Side-chain preferences of a nanobody against a KTSC domain-containing protein

The site considered here, on a KTSC domain-containing protein from Eubacteriales, poses a mixed chemical problem. Its strands and loops place aromatic rings among amides and charged groups, so a binder must cover nonpolar surface while compensating any polar atoms that it shields from water.

Target sequence: MNGKRMCQSYEIIDSRRVGDTEVVLGYSPTEVSPYVTWKCYAYDNFQGYNYGRYFGDEQAARKNMKQRVDELREELPPGHPDWKPRRHRKDPGMER

Starting nanobody (VHH) sequence: EVQVVESGGGLVQPGGSLRLSCAASGFSFREYFGWIGWYRQAPGNQHERVAIIFDEGGTDYPDSVKGRFTISRDNAKNTGYLQMNSLKSEDTAVYYCATQIDLGGNYVSTYWGQGTQVTVSS

Folding the sequences together gives this model.
């Protein structure tokens, strides 16, 4: 019990920090969409779960997680430890 | 208040087509996406999911409707669609839209519409 990070029925099973933003991967065997990615932010000590994207399988969710991490790294100033250079445009269907 | 409303049901002959719509409303911003699903229930039967579409566009259908039903979504309009072709009498049911809406701040819920009747009869 202690050490499980949860948002509603989803257990957070993976995370990546980029600057002041964290991208998390949630899993719930009881949800119609078992996998989700969220963004969490430093300003509220990563307690809020925002901009959820919902997936039927882990591979799709992890691909989305990587895309979100890469986009965040590209937005940092060059010279930040987490910075990553911009690439050709990614799949445009991922933005809201 | 968040609302989910189905439309497009009706009476159709076997072999006909219908397009159902599922509109979500009641939020002030576009940050609410999750899966959209269509379920049906005929008298005396349990709910059957007939289509689901996920955020990334992945879809799934049971064998009973595969090839005949197509789910789609227009996230800009907060709307999902179910195209039903080659309808059969056994497709007669009340059709429900369900969607998972993520309002942020740990508020994730599934919302159901009130249902729309589809009747396939000569």
């Amino acid at each position: 019990m202690n050490g499980k990070r949860m948002c509603q029925s989803y257990e957070i099973i993976d995370s990546r920090r980029v600057g002041d933003t964290e991208v998390v991967l949630g899993y719930s065997p009881t949800e119609v969409s078992p996998y989700v990615t969220w963004k969490c932010y430093a300003y509220d000590n990563f307690q809020g779960y925002n901009y959820g994207r919902y997936f039927g399988d882990e591979q799709a969710a992890r691909k989305n997680m990587k895309q979100r991490v890469d986009e965040l790294r590209e937005e940092l100033p060059p010279g930040h430890p987490d910075w990553k250079p911009r690439r050709h445009r990614k799949d445009p269907g991922m933005e809201r | 208040e968040v609302q989910v409303v189905e439309s497009g049901g009706g009476l159709v002959q076997p072999g006909g087509s219908l397009r159902l719509s599922c509109a979500a409303s009641g939020f002030s911003f576009r940050e609410y996406f999750g899966w959209i699903g269509w379920y049906r229930q005929a008298p005396g039967n349990q709910h059957e999911r007939v289509a689901i579409i996920f955020d990334e566009g992945g879809t799934d259908y049971p064998d009973s409707v595969k090839g005949r039903f197509t789910i789609s979504r227009d996230n800009a309009k907060n709307t999902g669609y179910l195209q039903m072709n080659s309808l059969k009498s056994e497709d007669t049911a009340v059709y429900y839209c369900a969607t998972q809406i993520d309002l942020g701040g740990n508020y994730v819920s599934t919302y159901w519409g009130q249902g729309t009747q589809v009747t396939v009869s000569s």

All structures and outcomes are computed: they describe the predicted quality of the interface and have not been tested by experiment. Residues are numbered sequentially along each chain, not by an antibody scheme. Each candidate is compared with the parent sequence, the best design up to that point. The starting nanobody cannot be placed reliably on the target.

1. N106S, in CDR3, is predicted to be deleterious. The edit replaces an amide with a shorter hydroxyl side chain. Neither version of the binder has a dependable modelled position on the target, so contacts cannot explain the difference. The starting nanobody remains the parent sequence.

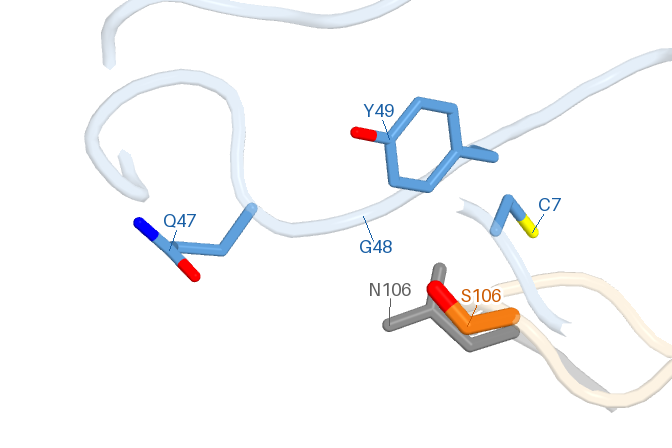
Binder edit N106S, with the old side chain in gray, the new one in orange, and target residues C7, Q47, G48 and Y49 in blue. Here and below, any dashes link polar atoms that lie close in one sampled model; the text goes by what most predictions agree on, which may be fewer bonds.

2. G105P, also in CDR3, gives higher predicted affinity. The binder now adopts a well-defined pose in which P105 rests against target N50. Glycine is the most flexible residue and proline the most constrained, so the edit may steady the loop while adding a small packing surface. It is carried forward.

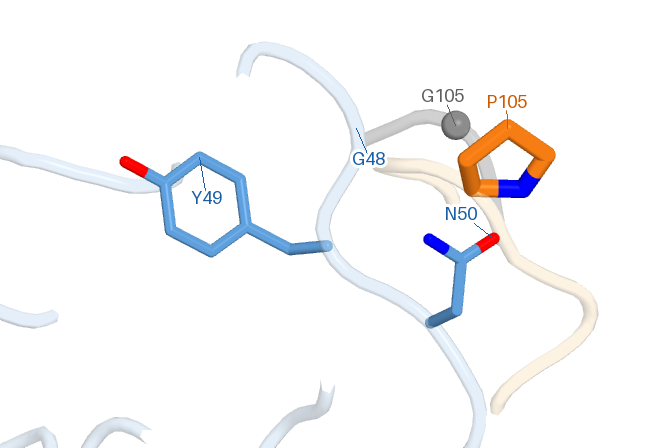
Binder edit G105P, shown with target G48, Y49 and N50.

3. Y32R/I101V, spanning CDR1 and CDR3, is predicted to be beneficial. Binder Y32 has no persistent contact, whereas R32 lies against target R53 despite their like charges. Position 101 makes no lasting contact with either side chain. Elsewhere, binder D55 exchanges a salt bridge with target R53 for packing and hydrogen bonds with target Y54, including a pairing of the two backbones. That rearrangement may outweigh the repulsion, but neither edit can be credited alone. Both are kept.

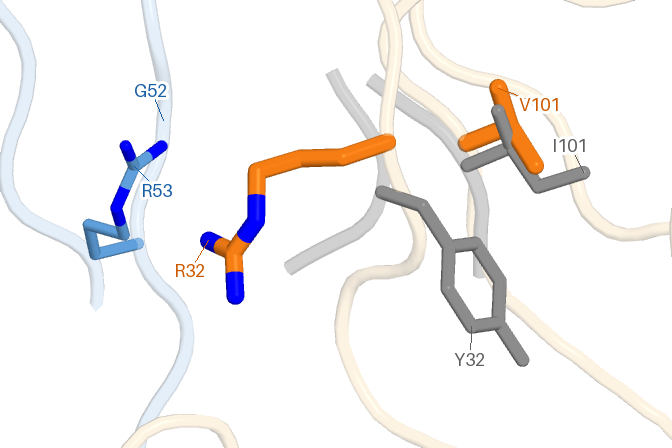
Binder edits Y32R/I101V, shown with target G52 and R53.

4. With E56D in CDR2, predicted affinity is higher. Binder E56 touches target F55 and A60 but sits close to the negatively charged target D57. The shorter aspartate keeps the F55 contact without that close approach, and binder F54 gains packing against target Y54. Relief of charge repulsion is a plausible reason for the gain. D56 joins the parent sequence.

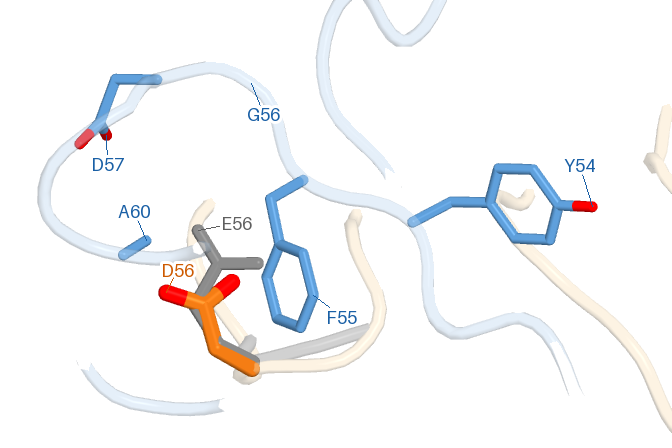
Binder edit E56D, shown with target Y54, F55, G56, D57 and A60.

5. G34A/F54T, in CDR1 and CDR2, is predicted to be strongly deleterious. In the parent sequence, G34 only grazes target Y54, while binder F54 covers target S33, Y54, F55 and G56. The candidate can no longer be placed with confidence. Threonine probably cannot replace the broad ring, and an added methyl at position 34 could crowd the interface, but the two effects are not separated. Neither edit is kept.

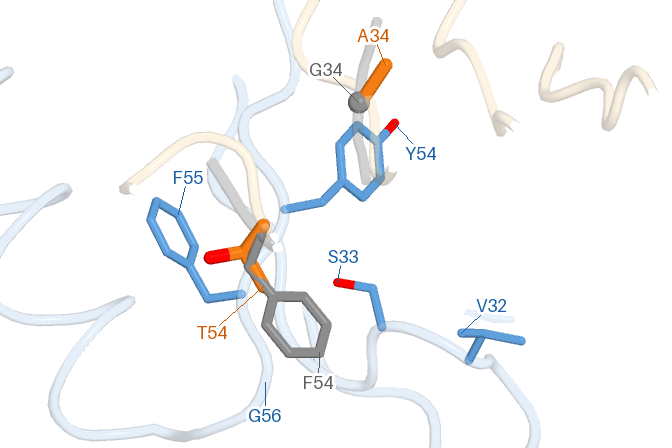
Binder edits G34A/F54T laid onto the pose of the parent sequence, with target V32, S33, Y54, F55 and G56.

6. F33G/G104Y, in CDR1 and CDR3, raises predicted affinity. Direct contacts explain little: binder F33 has no stable partner, G33 only brushes target R53, and position 104 stays in marginal contact with target Y49. Elsewhere, binder D102 gains a hydrogen bond to target W38, binder R32 escapes its charge conflict with target R53, and binder R30 loses its hydrogen bond and packing with target Y51. The benefit may therefore come from the loops settling differently. Both edits are carried forward.

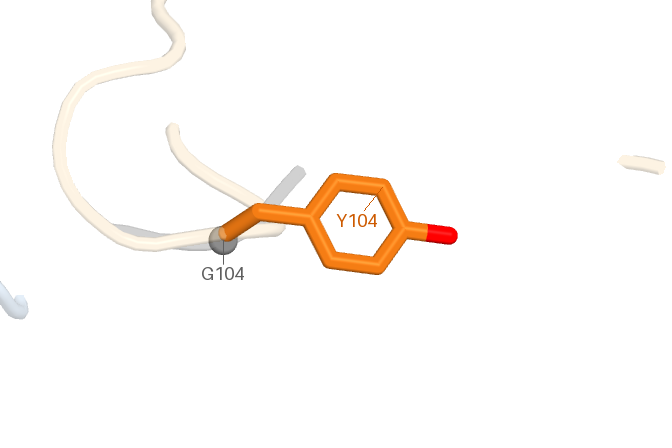
Binder edit G104Y, with no target residue close enough to be drawn.

7. E31D/R32L, both in CDR1, is predicted to be neutral. Binder E31 hydrogen-bonds through its backbone to target R53, whereas D31 only skims target Y51 and R53. Position 32 keeps its own backbone hydrogen bond to R53, which suggests that this interaction does not need the arginine side chain. The parent sequence is unchanged.

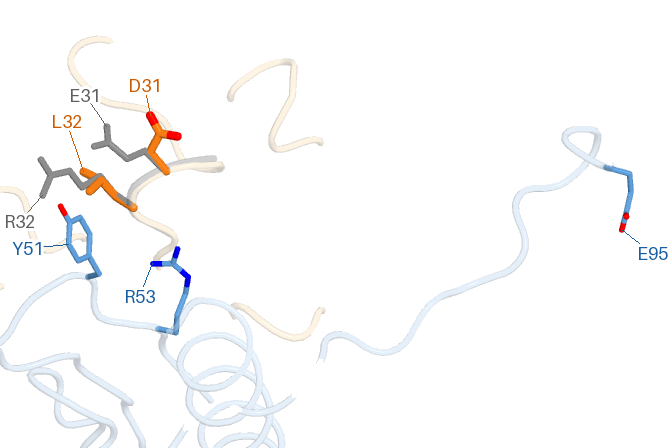
Binder edits E31D/R32L, shown with target Y51, R53 and E95.

8. For G33E in CDR1, predicted affinity is much lower. The glutamate forms a salt bridge with target R53, which the glycine hardly reaches, so the contacts do not account for the loss. The loop may need the small size or backbone freedom of glycine, and an ion pair does not always repay the cost of removing water from its charges. G33 stays.

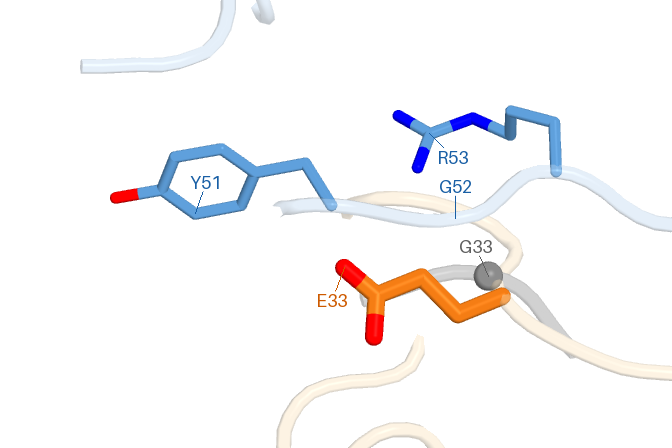
Binder edit G33E, shown with target Y51, G52 and R53.

9. R32Y/D60Y, in CDR1 and CDR2, is predicted to be beneficial. The restored Y32 keeps the backbone hydrogen bond to target R53 and packs against target Y51, a contact it lacks in its earlier sequence context. Position 60 has no consistent target contact before or after. Binder R49, in the framework, and I52 now meet target V32, and binder D102 gains a hydrogen bond to the backbone of target Y51. Aromatic packing plausibly helps, although an indirect effect of Y60 cannot be excluded. Both edits are retained.

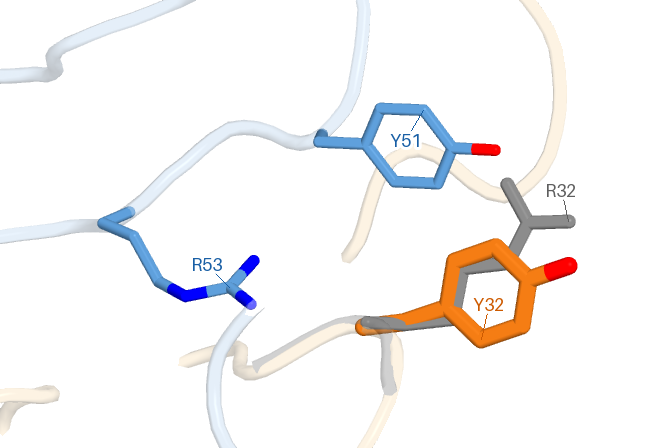
Binder edit R32Y, shown with target Y51 and R53.

10. W35I/V108P, in CDR1 and CDR3, sharply lowers predicted affinity. Binder W35 spans target V32, S33 and Y54, while I35 reaches only Y54. Binder P108 still touches target Q8 but loses valine's packing with target Y54 and its backbone hydrogen bond to Q8, consistent with proline's lack of an amide hydrogen. Binder D102 and N106 also exchange some contacts. Either edit could be costly, and both are dropped.

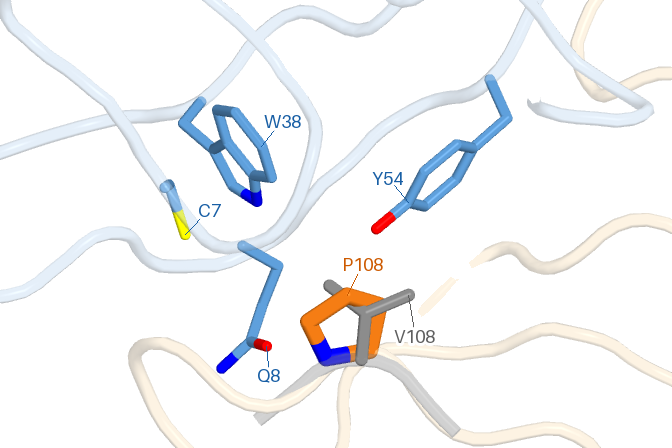
Binder edit V108P, shown with target C7, Q8, W38 and Y54.

11. R30K/Y32K, within CDR1, is predicted to be deleterious. Position 30 remains at the fringe of target R53. Binder K32 preserves the backbone hydrogen bond to R53 but gives up the packing against target Y51. Binder D102 also loses its bond to the Y51 backbone, while gaining contact with target Y54. Removal of the ring is a likely contributor, though the pair does not isolate it. The parent sequence stands.

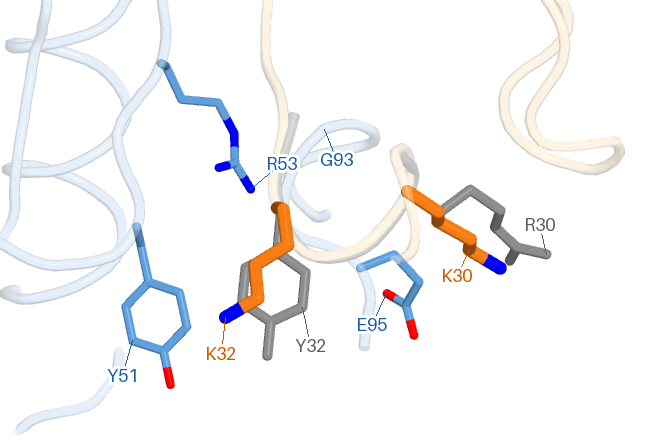
Binder edits R30K/Y32K, shown with target Y51, R53, G93 and E95.

12. With F54W/D102H, in CDR2 and CDR3, predicted affinity is far lower. Binder W54 retains the phenylalanine's packing and adds a hydrogen bond to the backbone of target V32. Binder H102 still bonds to target W38 and, through its backbone, to Y54. It also engages target Y49, but lacks aspartate's bonds to the backbones of target Y51 and G52. Nearby, binder P105 leaves target N50, and binder N106 loses its backbone pairing with target Y49. This suggests that the bulkier histidine unsettles CDR3, although W54 may share responsibility. Neither edit is adopted.

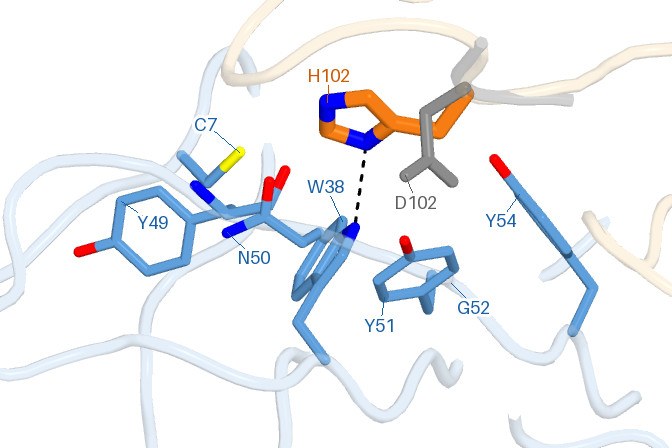
Binder edit D102H, shown with target residues including W38, Y49, Y51, G52 and Y54.

13. W35I alone is predicted to be strongly deleterious. This CDR1 position again loses target V32 and S33 and keeps only Y54. Binder Y32 and D102 lose contacts with target Y51, and binder D55 with target F55, despite some new CDR3 contacts. The wide indole appears to seat the surrounding loops in a way that isoleucine cannot. This edit could account for the drop in candidate 10, leaving the cost of V108P unresolved. W35 is retained.

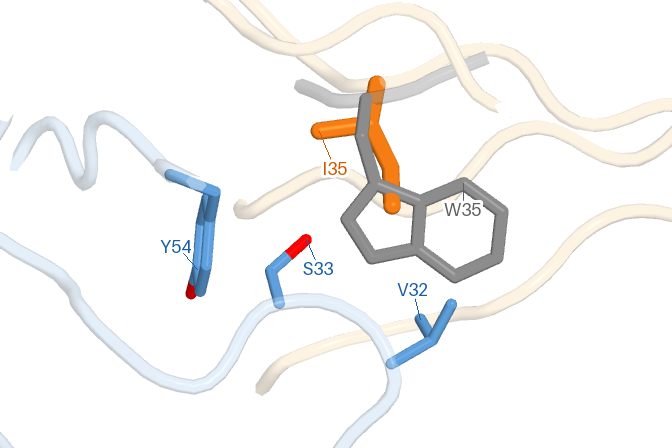
Binder edit W35I, shown with target V32, S33 and Y54.

14. Y104F/V108I, both in CDR3, leaves predicted affinity about the same. Either ring at position 104 makes only glancing contact with target Y49. Binder I108 keeps the packing and backbone hydrogen bond with target Q8, and reaches target C7, Y10 and W38 in place of Y54. The wider contact brings no evident net gain in this pair, and the parent sequence is kept.

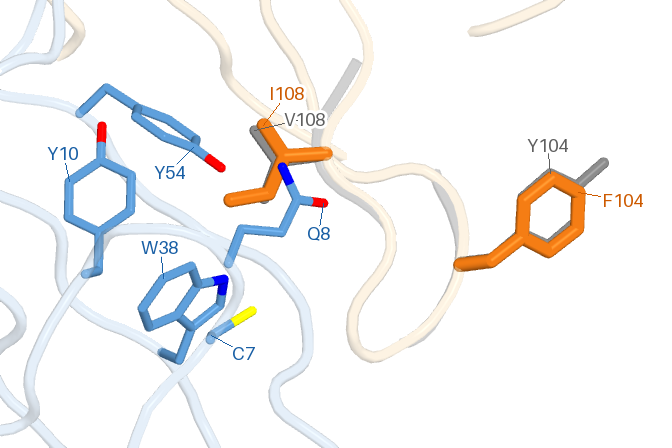
Binder edits Y104F/V108I, shown with target C7, Q8, Y10, W38 and Y54.

15. D56L, in CDR2, is predicted to be deleterious. Both side chains lie against target F55, so the contacts offer no clear explanation. Since glutamate also ranks below aspartate, the position may suit a short polar side chain, even beside an aromatic ring. D56 remains.

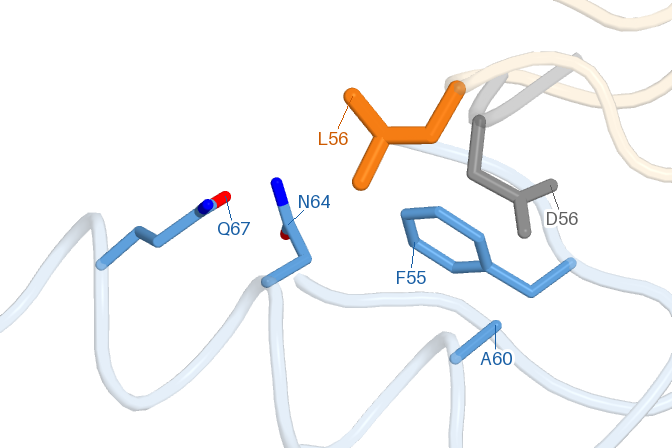
Binder edit D56L, shown with target F55, A60, N64 and Q67.

16. D55E, in CDR2, gives much lower predicted affinity. Glutamate still touches target R53 and Y54 and hydrogen-bonds to the Y54 backbone, but the pairing between the two backbones and the contact with target F55 disappear. Binder Y32 also disengages from target Y51 and R53, and binder F54 from target Y54. The extra methylene probably pushes apart a closely fitted region. The edit is not kept.

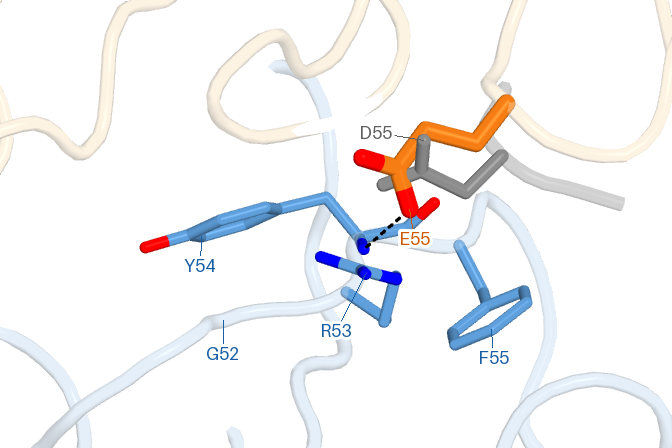
Binder edit D55E, shown with target G52, R53, Y54 and F55.

The best design overall is candidate 9, which differs from the start by F33G/E56D/D60Y/I101V/G104Y/G105P. Its interface is modelled with confidence, and its predicted affinity is far higher than that of the starting nanobody.

Final sequence: EVQVVESGGGLVQPGGSLRLSCAASGFSFREYGGWIGWYRQAPGNQHERVAIIFDDGGTYYPDSVKGRFTISRDNAKNTGYLQMNSLKSEDTAVYYCATQVDLYPNYVSTYWGQGTQVTVSS

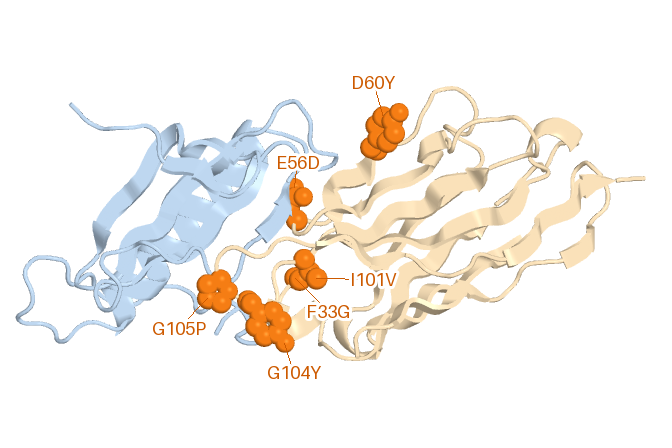
The final complex, with the target in pale blue, the binder in pale orange, and side chains that differ from the start as orange spheres.

Taken together, the predictions favor a binder that hydrogen-bonds to the target backbone between Q47 and Y54 and surrounds those bonds with aromatic packing. Short carboxylates suit binder positions 55 and 102: D55 pairs with target Y54, while D102 bonds to target W38 and Y54 and to the backbones of Y51 and G52. Binder N106 adds bonds to the backbones of target Q47 and Y49. For packing, the models favor binder W35 over target V32, S33 and Y54, binder F54 over target S33 and Y54 to G56, and binder Y32 against target Y51. The evidence for binder positions 32, 54 and 102 comes from paired edits and is less direct.

Around this core, the preferred binder has proline at 105, glycine at 33 and aspartate at 56, with valine or isoleucine at 108 bonding through its backbone to target Q8. The predictions argue against shrinking binder W35, lengthening D55, placing glutamate or leucine at 56, or introducing glutamate at 33, even though it forms a salt bridge. In these models, preserving the close fit of the loops matters more than adding an isolated contact.